Side chain choices in a minibinder against a Herbaspirillum immunity protein

The starting design is a 66-residue minibinder that lies along an exposed stretch of strand in its target, an immunity protein 52 domain-containing protein from Herbaspirillum.

Target sequence: MRHLLFSTESPTNSTFSLEWSKVPALAEKKSVVRLIESLLPIWPAPFVSVSEARYEAIHKVFDDRPGVGWMLYLPRTINTQQVPEAQELIAVHDKDGGQQGTIIVSIRDEPFSVDNEEHIKVAASIEMRLVEHDLLPRYSDL

Starting binder sequence: MAEPEYTPTDDPDDQYVVMVGKFTAAMRAAMLEELRRRAREAGLTDPANLQYTIDDDGRLRVRFVP

Structure prediction before any mutation:
């Protein structure tokens, strides 16, 4: 199951993954957002997802696209009308002050949990909305 | 440099960040240095608190451990 979640059959690019367990300083939304913002100048990736292994393995809606999980960064300007189910949208700016992309936050007021059925429903609804607006890339298109 | 062995966690509540795209050796080095800085800010000052591997395909996997 977990090997199929990270399937190497279709990747056209290299990957980076960062995992943590029981590191309270990294569990807060603001700390995770700051991390994403610090990494993007180094690697302006076509997406960054913050998720849990079980969500990506058995709960995300589209096997051939990244899931939202807790957060998904896309190098697009995304507004509330396009993705009303997102509990927060955070603009990420480049060094020149222009908008580089958007961090989509599924659950705003607490960390995402794969054991919370409502969290899963919110993340999944965002994924469907993103595909509806042609905003969620396929792995094959990256 | 010896690369610490990395085993994916089986804990379904572990969170992770995934980035996919073209990734040069210079980018990997810069990302590792930024992650070390963030670990130190969070009080994780032991080199073992940040573990990583780079596979033959250039994939970088990093894990923060308490």

The binder's first and third strands flank target residues S14 to W20 and pair with them through backbone hydrogen bonds. The first strand also pairs with target S49 and S51, while the binder's first helix rests against the target helix bearing L35, L39 and I42. Every structure and binding outcome described here is a computational prediction, not a measurement.

Each variant is made from the baseline, the best design up to that point, and compared with it. Edits always refer to the binder.

1. What does V18Q+L60N do, given that both positions pair with target strands, and V18 touches target F47 while L60 touches target F16? Predicted binding is about the same, and the baseline stays. Q18 now lies against target T15, and N60 remains against target F16 while adding hydrogen bonds to that strand. The backbone pairing survives at both positions, which may explain why polar replacements are tolerated.

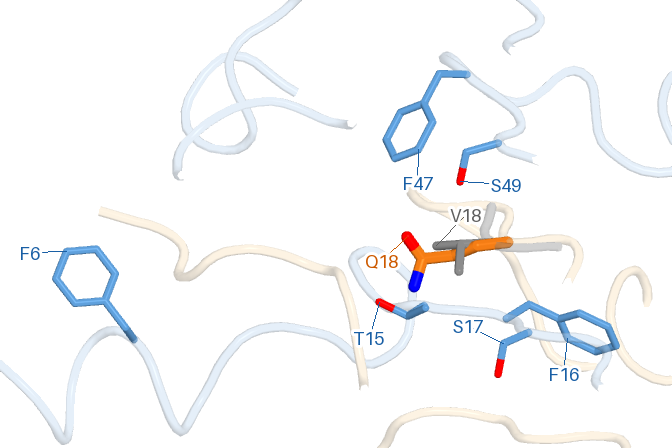
V18Q near target T15, F47 and S49, with the old side chain in gray, the new one in orange and target residues in blue. Dashes in these pictures mark polar contacts in a single prediction; the text goes by what most predictions agree on, which may be fewer bonds.

2. Binder G21 ends the first strand and pairs with the backbone of target S14. How does G21R fare? It is predicted to bind worse. No reliable placement of the binder emerges, so contacts cannot supply the reason, though a long, charged side chain may be hard to accommodate here.

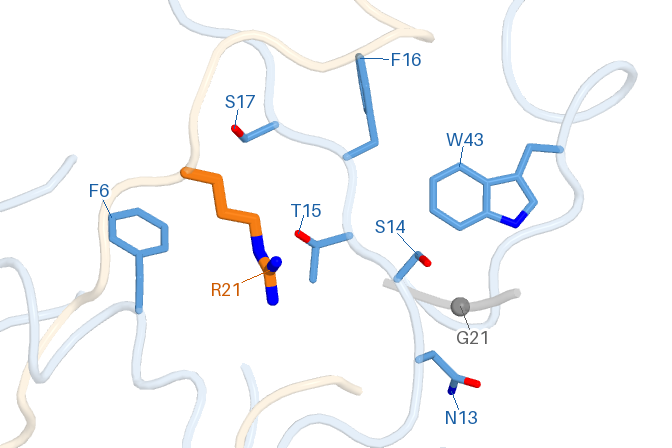
G21R laid onto the baseline's pose, near target N13, S14, T15 and W43.

3. In the binder's helix, M31 sits against target F16, L39, I42 and W43. What follows from M31E? This variant is predicted to bind far worse, and its position on the target is uncertain. Methionine suits these nonpolar neighbors, whereas glutamate would probably have to shed water and bury its charge with no partner to compensate.

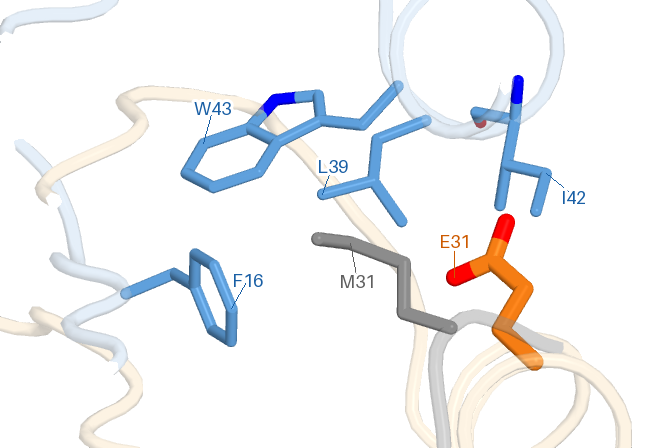
M31E superimposed on the baseline's pose, with target F16, L39, I42 and W43.

4. What happens with L60K+P66K, which replaces a strand leucine touching target F16 and the terminal proline touching target V23? The prediction is worse binding, with no dependable arrangement of the complex. Since the binder accepts asparagine at position 60, lysine's charge or length is a more plausible problem than the loss of leucine, but either edit could be responsible.

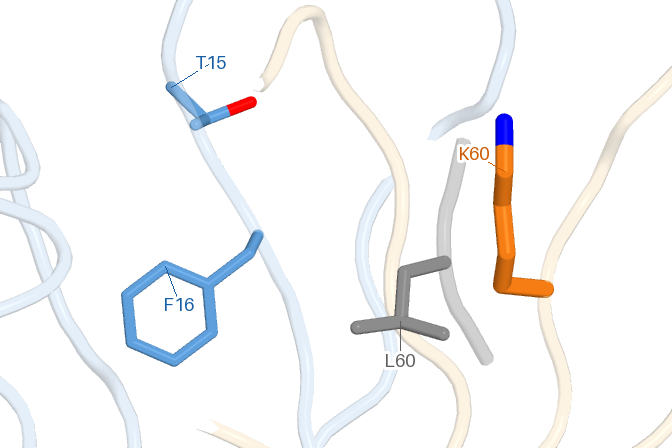
L60K beside target T15 and F16.

5. Binder V18 touches target F47, and binder G21 pairs with target S14. How does V18L+G21R compare with the baseline? It is predicted to bind worse, and its contacts cannot be assigned with confidence. G21R alone has a similar effect, so the arginine is the likely cause, and leucine does not make up for it.

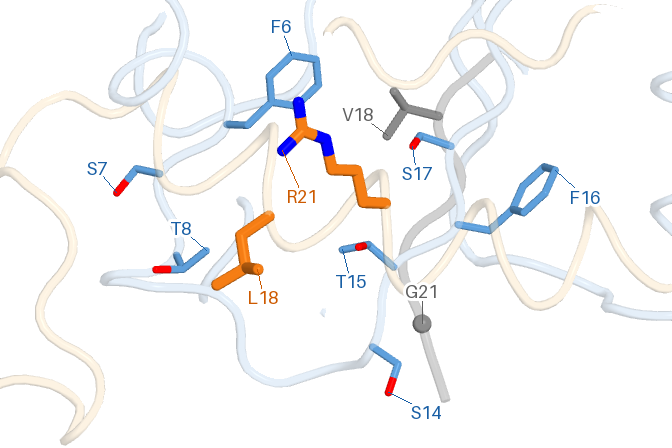
V18L+G21R laid onto the baseline's pose, near target F6 and S14 to S17.

6. Binder E34 reaches from the helix to hydrogen bond with target S38 and touch target L39 and I42. What is the effect of E34D? Binding is predicted to be worse, and the binder has no well-defined placement. Aspartate keeps the charge but is one carbon shorter, which suggests that reach matters here.

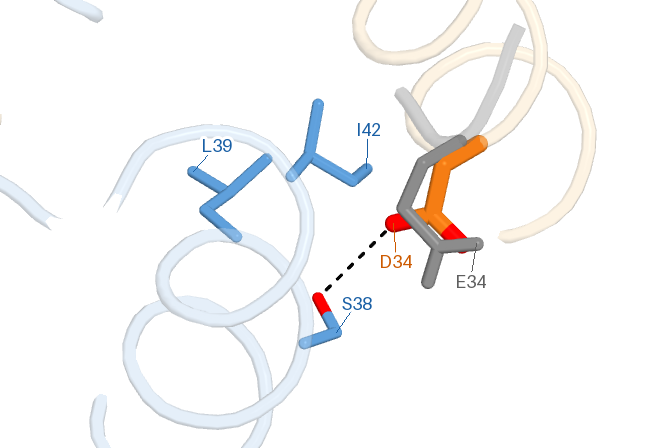
E34D with target S38, L39 and I42.

7. What comes of G21Y+R38W, where the glycine pairs with target S14 and the helix arginine touches target R34 and L35? Predicted binding shows no clear change, so neither edit is kept. The binder shifts, with Y21 pairing with target T15 and binder Q15 losing its pairing with target W20. W38 lies against target L26, V32 and L35 and hydrogen bonds to target S31. Gains and losses may cancel, and position 21 evidently can hold a large residue in this combination.

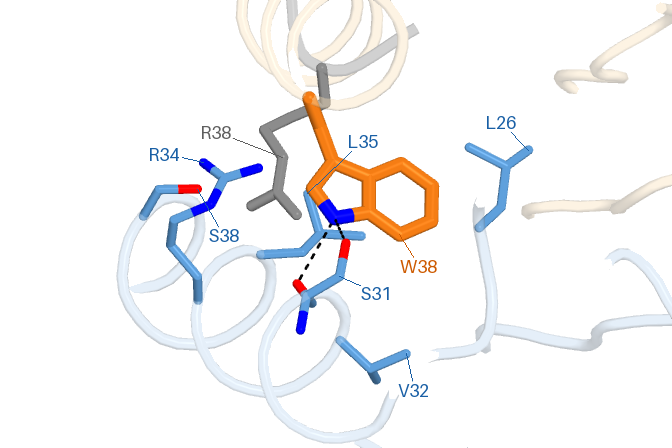
R38W among target L26, S31, V32, R34 and L35.

8. Binder V18 pairs with target S49 and rests its side chain on target F47. What does V18A change? The variant is predicted to bind about as well as the baseline. Alanine gives up the side chain contact but keeps the pairing, as glutamine does, so this position probably contributes mainly through its backbone.

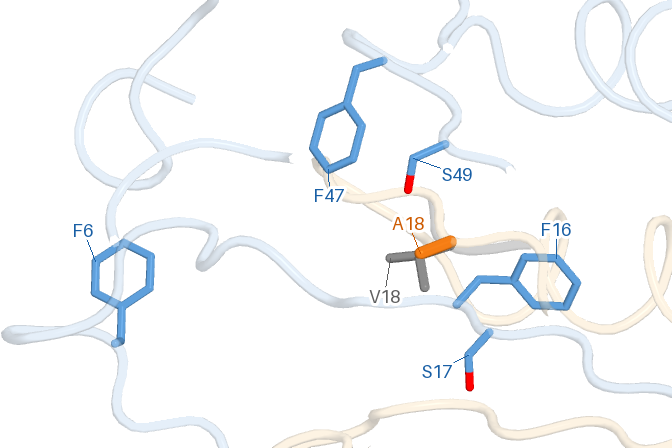
V18A near target S17, F47 and S49.

9. How does D57T fare, in a binder loop where the aspartate has no consistent contact with the target? The binding prediction is essentially unchanged. T57 only grazes target S14, and a salt bridge appears between binder R61 and target E19 without evident benefit. This side chain is probably too peripheral to matter much.

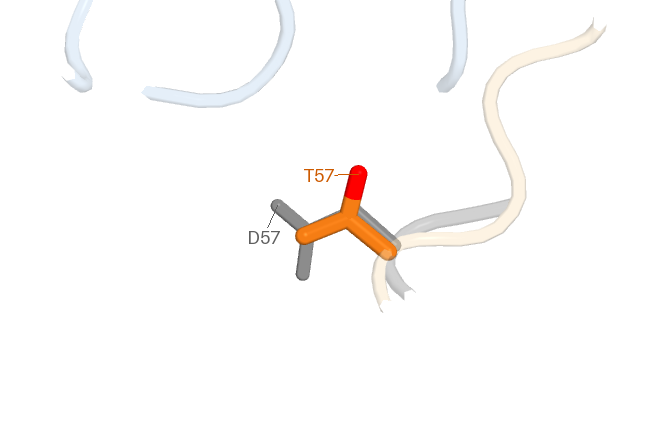
D57T, with no target residue close enough to be drawn.

10. Binder Q15 touches target W20 and W70, and binder F64 touches target L18, W20 and L26. Where does Q15E+F64M, which alters both strands, leave the design? Predicted binding stays level. E15 sits near the like charge of target E52, and M64 moves onto target V23. Both keep their backbone pairing, which may be why the changes are tolerated.

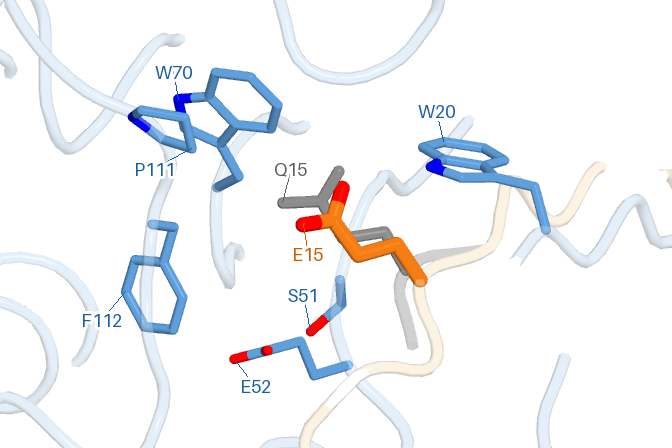
Q15E near target W20, E52 and W70.

11. What about R63D+F64G in the third strand, where R63 lies against target E19 and F64 covers target L18, W20 and L26? The pair is predicted to bind worse, with no trustworthy structure for the complex. Aspartate could repel target E19, while glycine removes a nonpolar side chain and may loosen the strand. The two effects cannot be separated.

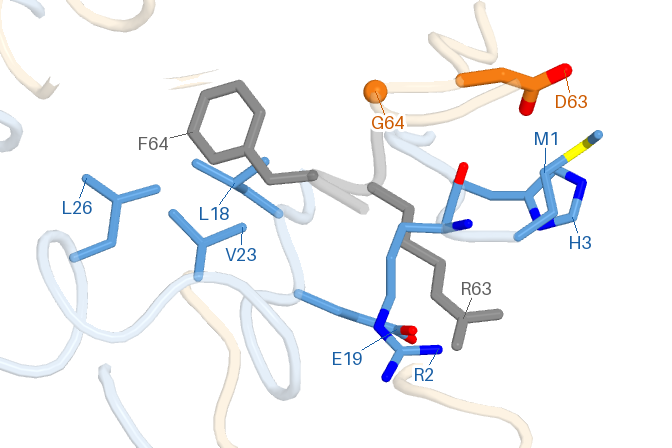
R63D+F64G with target L18, E19, V23 and L26.

12. Binder L35 points from the helix toward target F16 and L39. What does L35F do? It makes little difference to predicted binding. The ring keeps those neighbors and also reaches target L35, so the site appears to have room for a larger nonpolar residue without rewarding it.

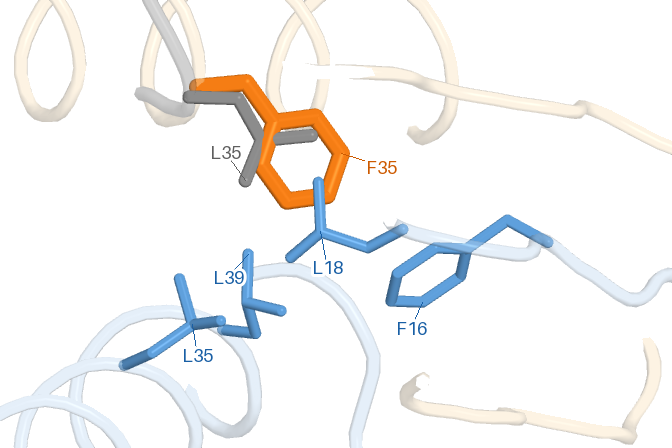
L35F among target F16, L18, L35 and L39.

13. How does F64L fare, replacing the ring that meets target L18, W20 and L26? Binding is expected to be much the same. L64 retains the contact with target L18 and the pairing with target E19, and binder L35 now touches target L18 too. Together with the methionine variant, this suggests that position 64 need not be aromatic.

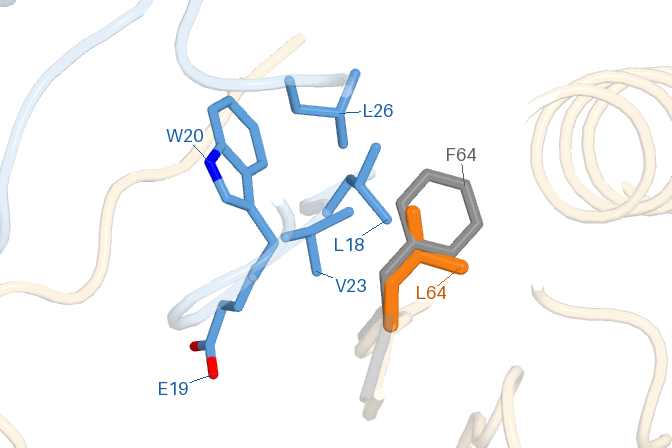
F64L near target L18, E19, W20 and L26.

14. In the loop before the first strand, binder D14 hydrogen bonds to target S21. What results from D14A? The variant is predicted to bind better and becomes the baseline. A14 only brushes target W20, S21, S51 and E52, while binder T9 and K22 gain contacts with target E19 and T12, respectively. Some contacts elsewhere are lost, and the balance gives no clear explanation. One possibility is that shedding a negative charge near target E19 and E52 outweighs the lost hydrogen bond.

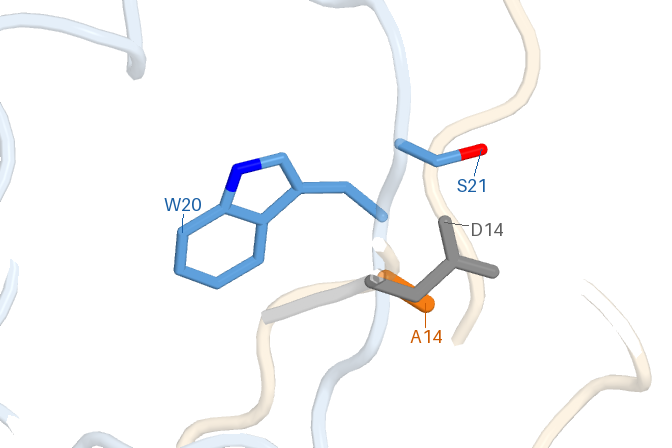
D14A beside target W20 and S21.

15. What does M31R do at the helix position surrounded by target F16, L39, I42 and W43? Far worse binding is predicted, and the binder cannot be placed reliably. With both a negative and a positive replacement faring so poorly, the likely explanation is that this nonpolar patch disfavors buried charge of either sign.

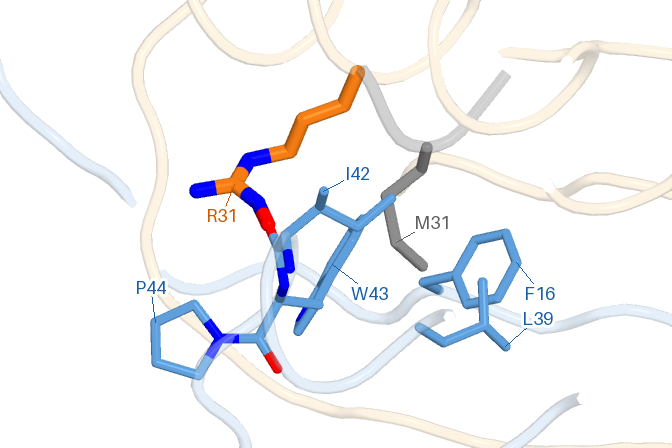
M31R with target F16, L39, I42 and W43.

16. Binder P8, in a loop, lightly touches target E19, and binder R59, in the third strand, just reaches target T15. How does P8V+R59N compare? It is predicted to bind far better, and both edits join D14A in the baseline. V8 has no lasting target contact, but N59 hydrogen bonds to the backbone of target T15, and the backbone of binder D57 now bonds to target S14. Binder A14 and V20 also gain contacts with target E19 and L142, respectively. Extended bonding along the strand is a plausible reason, although replacing proline may also let the loop settle differently, and neither edit is tested alone.

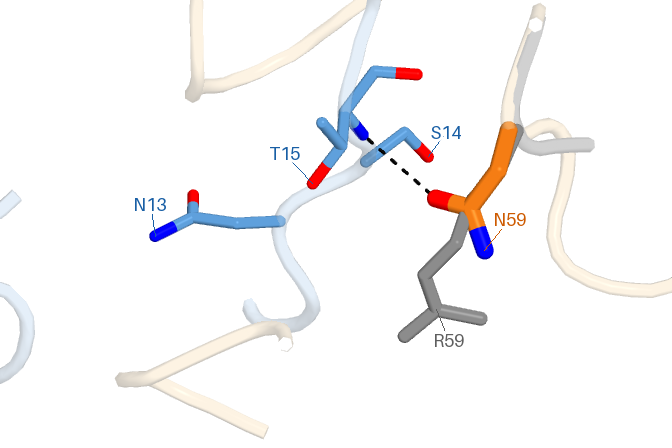
R59N near target N13, S14 and T15.

17. What follows from F23P, in the loop after the first strand, where phenylalanine meets target S14, F16 and W43? The variant is predicted to bind far worse. P23 still touches target S14 and W43 but misses F16, and target W43 loses its hydrogen bond to binder K22 and its contact with binder M27. New contacts from binder M1 do not compensate. Proline probably both underfills the site and distorts the loop.

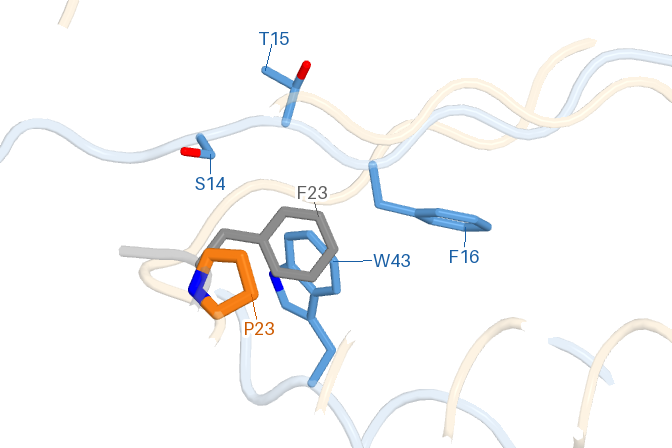
F23P with target S14, F16 and W43.

18. In the baseline's first strand, V20 touches target N13, F47 and L142. How does V20S fare? Predicted binding is worse. S20 hydrogen bonds to target T15 and stays against target F47, but no longer touches target N13 or L142. The new bond seems not to repay the loss of a branched, nonpolar side chain well suited to a strand.

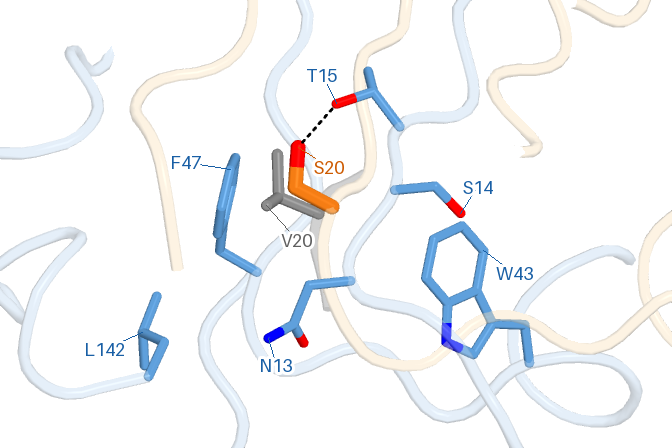
V20S near target N13, T15, F47 and L142.

19. Binder R38 lies against target L35 and the similarly charged target R34. What is the effect of R38V? It is predicted to bind better and is carried forward. V38 keeps the contact with target L35, and binder F23 and F64 gain contacts with target T15 and W20, respectively, although binder E41 loses its salt bridge to target R34. Relief of charge repulsion is a likely contributor. Tryptophan also removes that charge, with no net gain, but it is bulkier and comes with G21Y and a shifted binder.

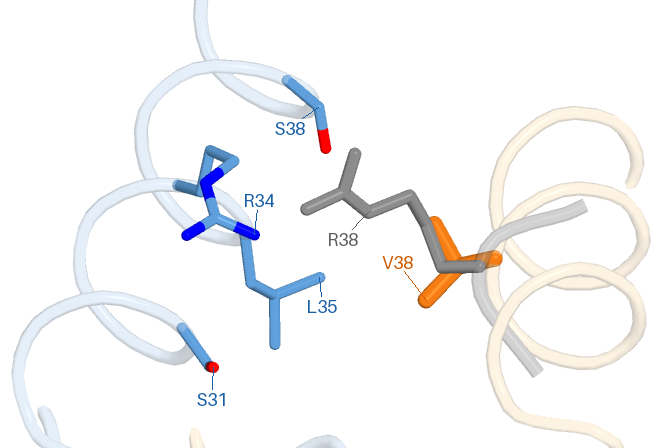
R38V beside target S31, R34, L35 and S38.

The best design overall carries P8V+D14A+R38V+R59N and is predicted to bind far better than the start, with a confidently modelled interface.

Final binder sequence: MAEPEYTVTDDPDAQYVVMVGKFTAAMRAAMLEELRRVAREAGLTDPANLQYTIDDDGNLRVRFVP

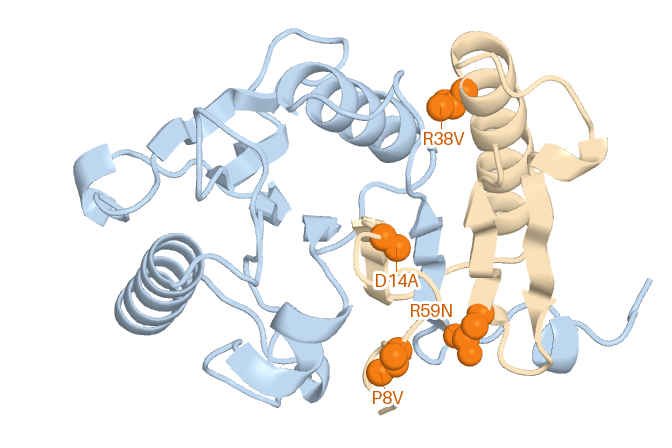
The whole final complex, with the target in pale blue, the binder in pale orange and side chains that differ from the start as orange spheres.

The predictions favor a binder that pairs with both sides of the target strand from S14 to W20 and covers the nonpolar patch formed by target F16, L39, I42 and W43. Binder M19, F23, M31 and L35 supply much of that cover. Position 31 calls for a nonpolar side chain such as methionine, position 23 prefers phenylalanine to proline, and position 35 accepts leucine or phenylalanine. Nearby, valine is favored over serine at binder position 20, and glutamate over the shorter aspartate at 34. Binder positions 18, 60 and 64 are more forgiving while their backbone pairing holds: 18 takes alanine or glutamine, 60 takes asparagine, and 64 takes leucine or methionine.

Around this core, the predictions favor small, uncharged binder residues, with alanine at 14, valine at 38, and asparagine at 59 together with valine at 8. They argue most strongly against charge at 31 and proline at 23, and also against arginine at 21 and the combinations L60K+P66K and R63D+F64G.